# Shaping a nanobody's CDR3 against a DUF971 protein

A tryptophan sits just past two lysines and an isoleucine on a β-strand of the target, a bacterial DUF971 family protein. The binder is a nanobody that approaches this strand with CDR3. All structures here are predictions, and every effect on binding is computed from them rather than measured.

Target: MQNYIQVKKIWQENDRQLGIIWTDDRKDIFDVVVLRRKCPCALCIDEWTHEPKLKPEDVPETLRPLMIQSVGRYALNIQFDDGHTTGIYTFTYLRELADGA

Starting nanobody: QVQLQESGGGLVQAGGSLRLSCAASGGTVSDLSMAWFRQAPGKAREFAAGIQRGGGSTDYEDSVKGRFTISRDNAKNTMYLQMNSLKPEDTAVYYCAADEGIILMSPDREELYDYWGKGTQVTVSS

Structure prediction before any mutation:
């Protein structure tokens, strides 16, 4: 495995979508509702079973991000307007989500 | 829409100092990834210095490290480039650039910045 997947730029495409340009110049767009439903934190995913604790229907389709911050050079923290602030999405995870779409 | 206006350019003797200003409107400088680019006559525009959105992490072109300092003043919504120990080779038009996204890698790439000022001339005499 070469170096970890790297991100050049992250931006908010609109009220509902984030964009990422990777170091290989690929561009991916992510729906914030989808990101919220796939939040990897311990409140949303059981650490042991990896089963979802969050019901997708509990995430409103009108969800908006309140804050988007990088965590070092390896992850993104997203704070959502439903009050959820614990989501840390590694760039590897985001790349996997984009590949599996 | 973010708008950028540079000021502070001028004629200065080698060894002197200048401070460039980039006033922003339509956006908050702490929420922007920002950079200074420069273009000498007959040359491609090149990165000089950048400052990351939010966190204040900075990057510098090797030829200006230790002489140039990029900074922001949130109260004045303005980015600065302090240029010390100026050399004739620093003669260029200096452009302020900004983007609303978070630029984590390769801040020297012009295509990552959506907003640009008109530039301000810096001339360093020998």

Numbering is sequential along each chain, not Kabat or IMGT. Every mutation is in the binder's CDR3, and each variant is compared with the baseline, the best design so far.

## The contacts around K9 and I10

L112K replaces a leucine that packs against target K9 and hydrogen-bonds to it through the backbone. Predicted binding is sharply reduced, and no reliable pose emerges. Losing the leucine's packing while placing a positive charge beside a lysine is a plausible cause.

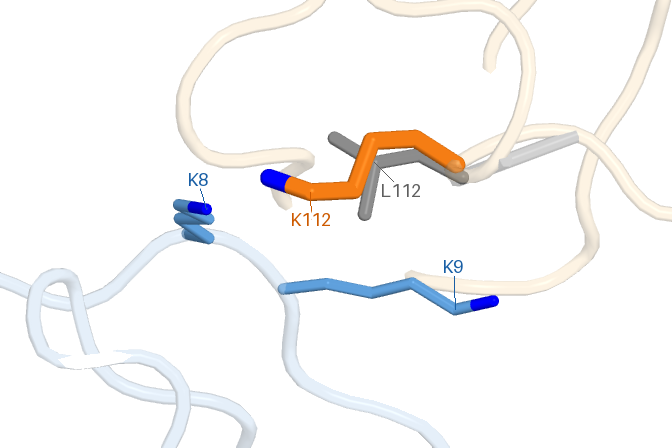
L112K overlaid on the earlier pose near K8 and K9, with the old side chain gray, the new one orange and target residues blue. Throughout, dashed lines are the polar contacts of just the one model drawn; the description keeps to bonds found in a majority of the models.

I102W/I103L/R109Q changes three contacts. Binder I102 pairs its backbone with target I10 and packs on I68 and Q69, binder I103 rests on K9, and R109 lies near the like-charged K8. The variant underperforms in silico. Its placement is uncertain, so the contacts offer no explanation.

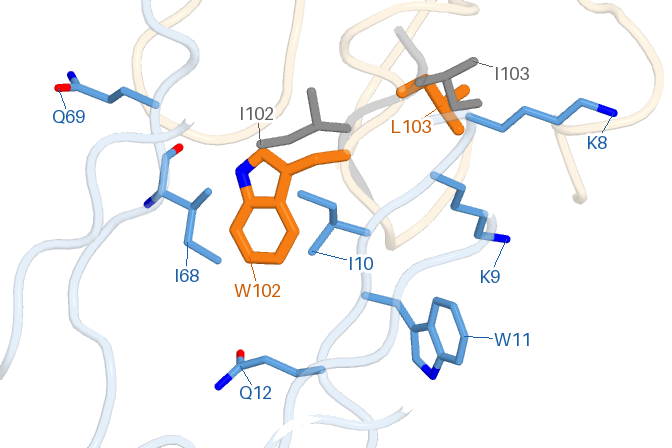
I102W and I103L with target K8 to Q12, I68 and Q69.

D99T/G101I/S106T alters an aspartate that salt-bridges to target K9, a glycine that grazes I10 and W11, and a serine that brushes K8. Computed binding drops steeply, leaving no dependable pose. The missing charge or crowding at 101 could be responsible.

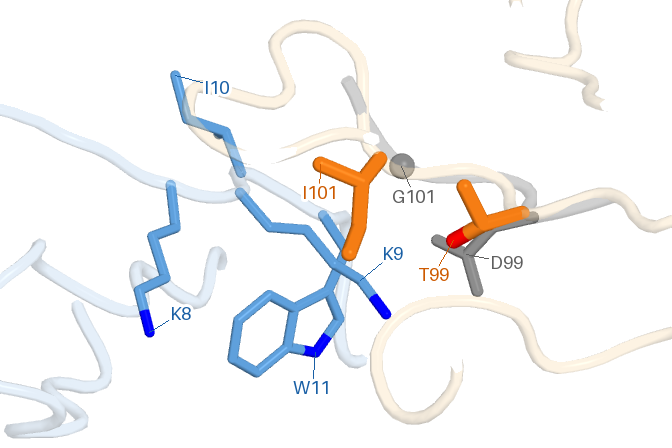
G101I and D99T overlaid on the earlier pose beside target K8 to W11.

I102Y/R109L/L112E replaces the isoleucine on target I68 and Q69, the arginine near K8 and the leucine on K9. The modelled interface deteriorates badly and the pose is unresolved. An acid near the lysines does not rescue this combination.

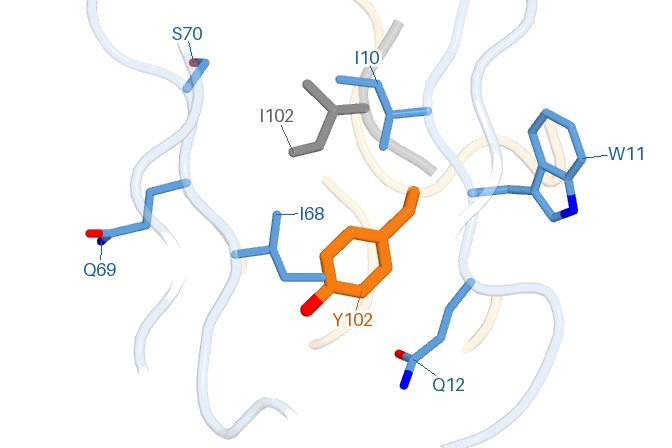
I102Y with target I10 to Q12 and I68 to S70.

I102F alone puts a ring in place of the isoleucine lying against target I68 and Q69. Predicted binding is reduced, with no trustworthy geometry to inspect. Extra hydrophobic bulk is apparently not enough here.

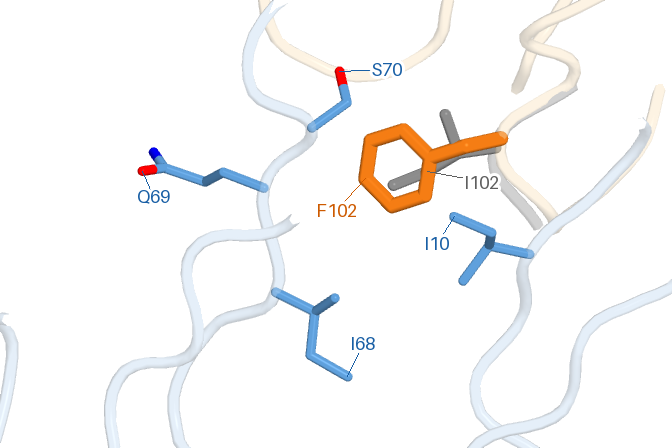
I102F with target I10 and I68 to S70.

I103M/L104F/L112M changes both residues packed on target K9 at 103 and 112, plus L104, which touches V7 and F91 and hydrogen-bonds to K8 and R73. This variant underperforms by a wide margin in silico and finds no convincing pose. All three replacements are nonpolar, so shape may be the problem.

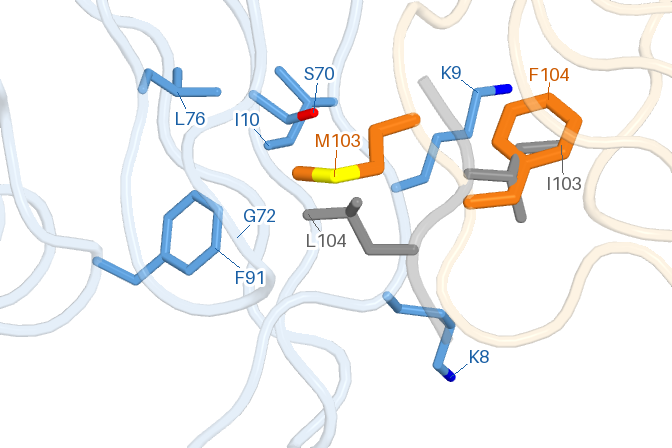
L104F and I103M with target K8 to I10, S70, G72, L76 and F91.

## The surface around W11 and Q12

I102W/S106T/R109Q revisits the isoleucine on target I68 and Q69, along with the serine and arginine near K8. The modelled interface improves, and this becomes the baseline. W102 keeps the backbone bond to I10 and packs on I10, Q12 and I68. T106 and Q109 make only glancing contacts, while binder M105 loses its backbone bond to K8.

The broader ring and the relief of charge repulsion may both help. However, I102W and R109Q also appeared in an unfavorable variant, with I103L instead of S106T, so their value seems to depend on context.

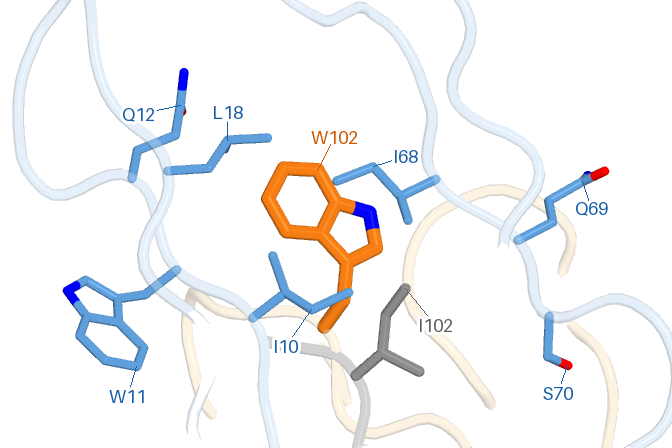
I102W with target I10 to Q12, L18 and I68 to S70.

G101L/W102H/I103M replaces the glycine beside target W11, the new tryptophan on Q12 and I68, and the isoleucine on K9. Computed binding goes down heavily, and the model cannot place the nanobody with confidence. Leucine may be too large at 101, or histidine too small at 102.

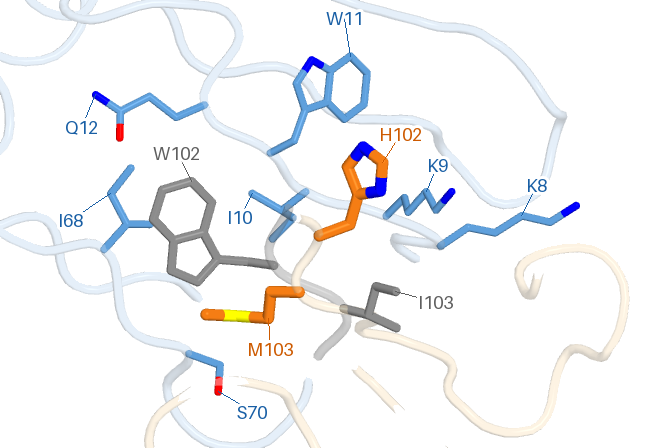
W102H and I103M with target K8 to Q12, I68 and S70.

E100D/G101A/I103L changes a glutamate with no stable target contact, that same glycine near W11, and the isoleucine on K9. It outperforms the baseline in silico and takes its place. D100 still has no steady partner, but A101 packs on K9 and W11. L103 pairs its backbone with I10 and packs on I10 and S70.

The neighbors shift too. W102 trades packing on I10 for W11 and P65 and gains a hydrogen bond to Q12, while D99 stops packing on K9 and M105 leaves Q6. The loop seems to reseat along the strand, though no single mutation can take the credit.

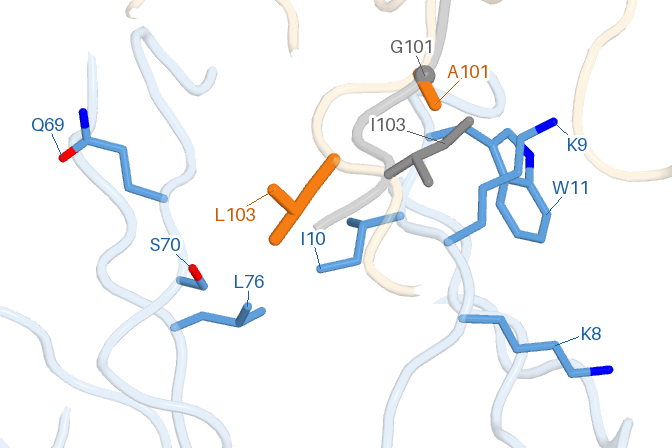
I103L and G101A with target K8 to W11, Q69, S70 and L76.

## Along the strand from K8 to Q12

Q109M replaces a glutamine that only skims target K8. Predicted binding is essentially unchanged, so the baseline stays. Methionine does pack on K8, but contact with a flexible lysine at the periphery is probably worth little.

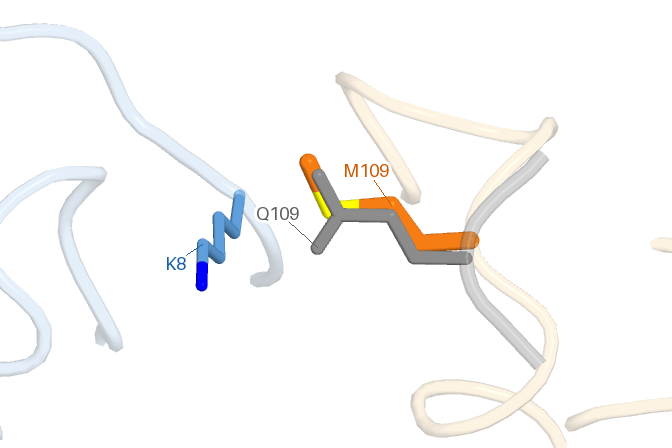
Q109M beside target K8.

W102P/L104I/M105I starts with a tryptophan that now spans target W11, Q12 and P65 to I68. L104 packs on K9, and M105 touches V7, K8 and S70, its backbone bond to K8 restored. The modelled interface deteriorates severely.

P102 retains only W11 and I68 and loses the hydrogen bonds to I10 and Q12. I104 hardly reaches the lysines, although I105 packs on V7, K8 and F91 and T106 gains a backbone bond to K8. Proline is the leading suspect, since it has neither a backbone NH nor a broad ring face.

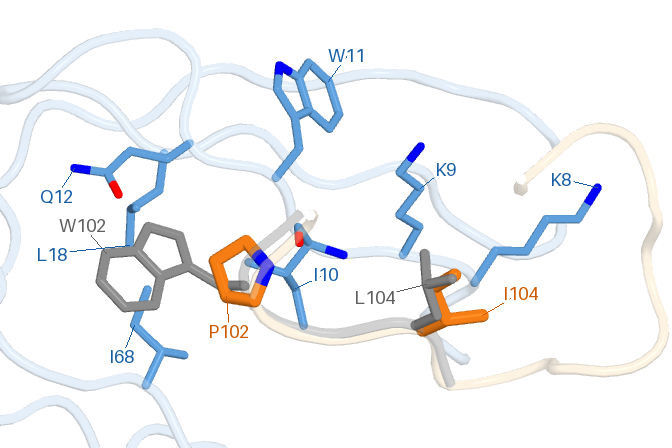
W102P and L104I with target K8 to Q12, L18 and I68.

A101D/L103F/L112P changes the alanine on target K9 and W11, the leucine on I10 and S70, and the leucine on K8 and K9. Computed binding falls a long way, and no clear pose remains. A charge against W11, crowding at 103 or a proline-constrained backbone could each contribute.

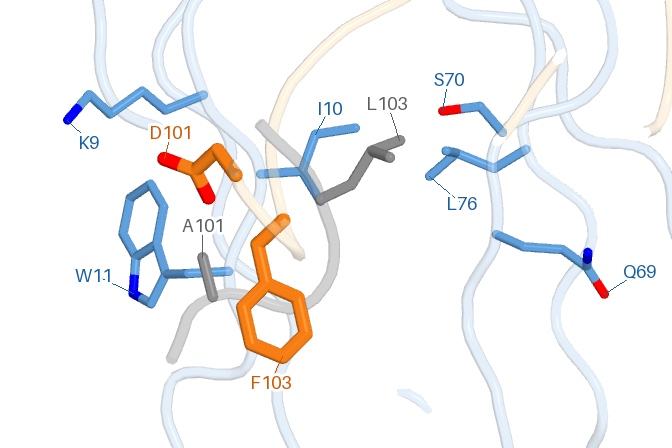
L103F and A101D with target K9 to W11, Q69, S70 and L76.

W102I/L103I/M105R restores the original isoleucines at the positions bonded to target I10 and replaces the methionine on V7, K8 and S70. The variant strongly underperforms in silico, with an uncertain pose. It gives up the tryptophan's reach and brings a positive charge toward K8, and either could be costly.

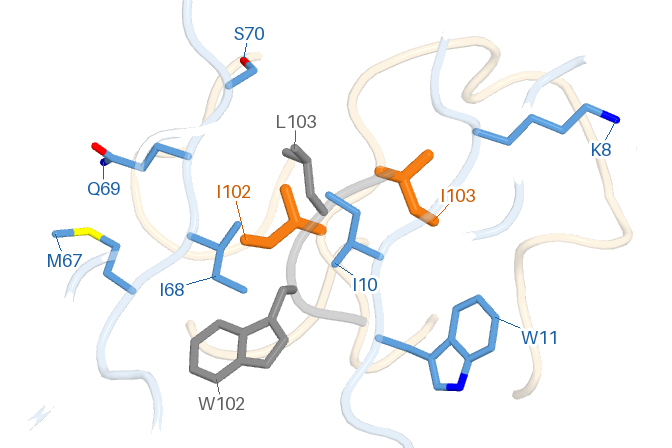
W102I and L103I overlaid on the earlier pose with target K8, I10, W11 and M67 to S70.

L104I, this time alone, swaps the leucine on target K9 for its isomer. Predicted binding is improved, giving a new baseline. I104 still packs on K9, while T106 gains packing on K8 and M105 loses it.

These small changes do not really explain the gain, though a β-branched side chain may favor an extended backbone. The result also suggests that L104I was not the main liability in W102P/L104I/M105I.

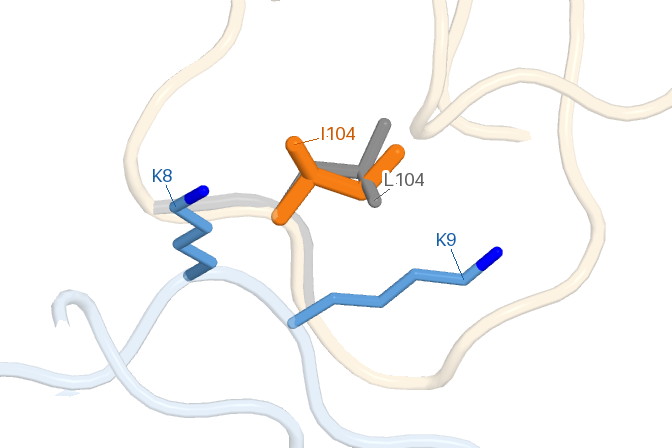
L104I beside target K8 and K9.

## Polar contacts at K8, K9 and Q12

D99N/W102F/D114E alters the salt bridge to target K9, the tryptophan bonded to Q12, and an aspartate only just within reach of K9. Computed binding goes down drastically, without a credible pose. Asparagine lacks the charge and phenylalanine lacks the indole NH, so two polar interactions may be lost together.

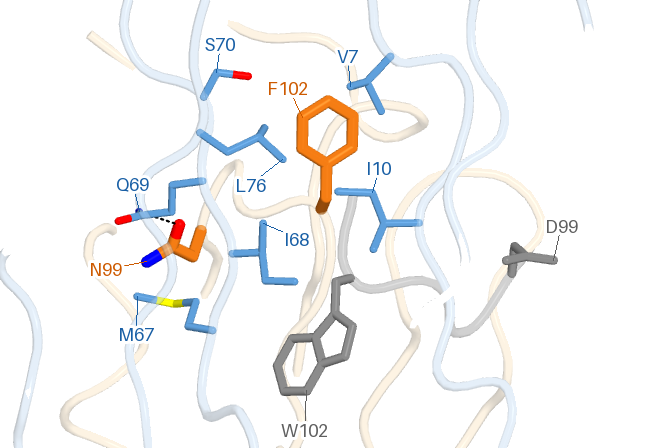
W102F and D99N with target V7, I10, M67 to S70 and L76.

L103S/I104E/T106N makes three packing residues more polar: L103 on target I10 and S70, I104 on K9, and T106 on K8. The modelled interface deteriorates greatly and has no well-defined arrangement. The center of the loop probably needs nonpolar bulk, even beside lysines, whose stems are hydrocarbon.

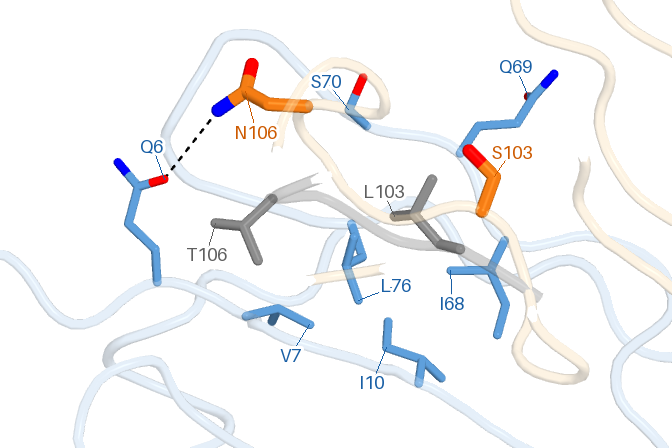
L103S and T106N with target Q6, V7, I10, I68 to S70 and L76.

Q109E charges a glutamine that by now packs on target K8 and hydrogen-bonds to it. Computed binding holds about level, and glutamine is kept. E109 packs on K8 and forms a salt bridge, but the cost of stripping water from the charges may cancel the benefit.

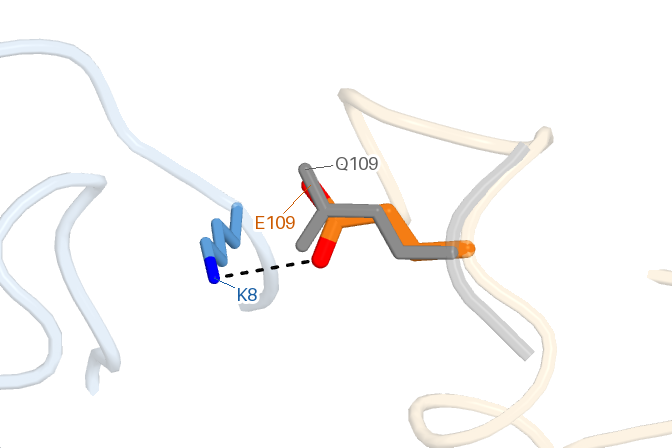
Q109E beside target K8.

W102R replaces the tryptophan that covers target W11, Q12 and P65 to I68. Predicted binding is greatly reduced. Arginine still packs on and hydrogen-bonds to Q12, and it adds a salt bridge to D15. However, the backbone bond to I10 and the remaining packing disappear, and one ion pair seems a poor substitute.

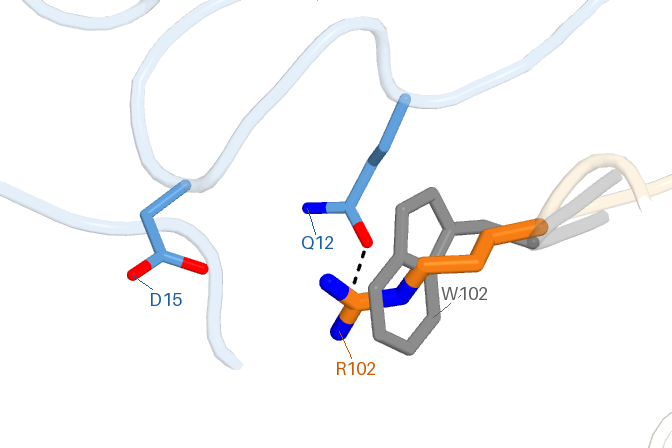
W102R with target Q12 and D15, with the old binder overlaid on the new pose.

## What the target wants

The best design is the L104I baseline, which carries E100D/G101A/I102W/I103L/L104I/S106T/R109Q. It far outperforms the starting nanobody in silico and has a confidently predicted interface.

Final nanobody: QVQLQESGGGLVQAGGSLRLSCAASGGTVSDLSMAWFRQAPGKAREFAAGIQRGGGSTDYEDSVKGRFTISRDNAKNTMYLQMNSLKPEDTAVYYCAADDAWLIMTPDQEELYDYWGKGTQVTVSS

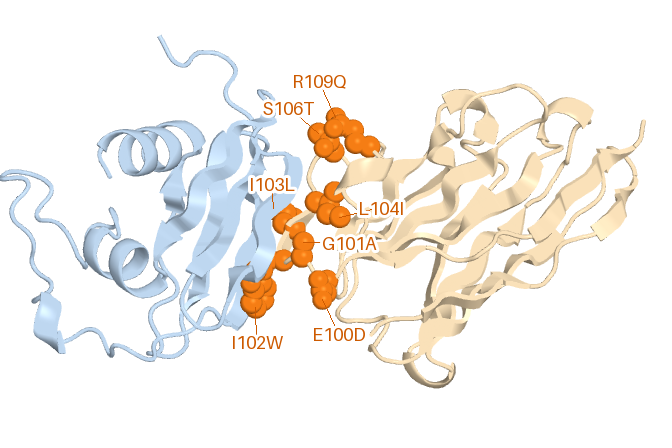
The whole final complex, with the target pale blue, the binder pale orange and side chains that differ from the start as orange spheres.

The predictions favor a CDR3 that lies along the target strand, with the backbone of binder 102 and 103 bonded to I10 and that of 105 bonded to K8. Position 102 suits tryptophan, whose broad ring reaches from W11 to the P65 to I68 stretch and which also hydrogen-bonds to Q12. Around it, the preferred set is a small alanine at 101, leucine at 103, isoleucine at 104 and methionine at 105 against V7, S70 and F91. Of these, only the isoleucine is supported by a single mutation.

At the lysines, the models favor keeping D99 for its salt bridge to K9, with T106 and L112 for packing. Position 109 is tolerant, as glutamine, methionine and glutamate perform similarly.

The clearest things to avoid are lysine at 112 and arginine at 102. Bulky residues at 101, prolines at the backbone-bonding positions and polar replacements at 103 to 105 also look unfavorable, though they appear only in combinations. An added salt bridge does not by itself raise predicted binding here, so preserve the backbone pairing and close nonpolar fit first.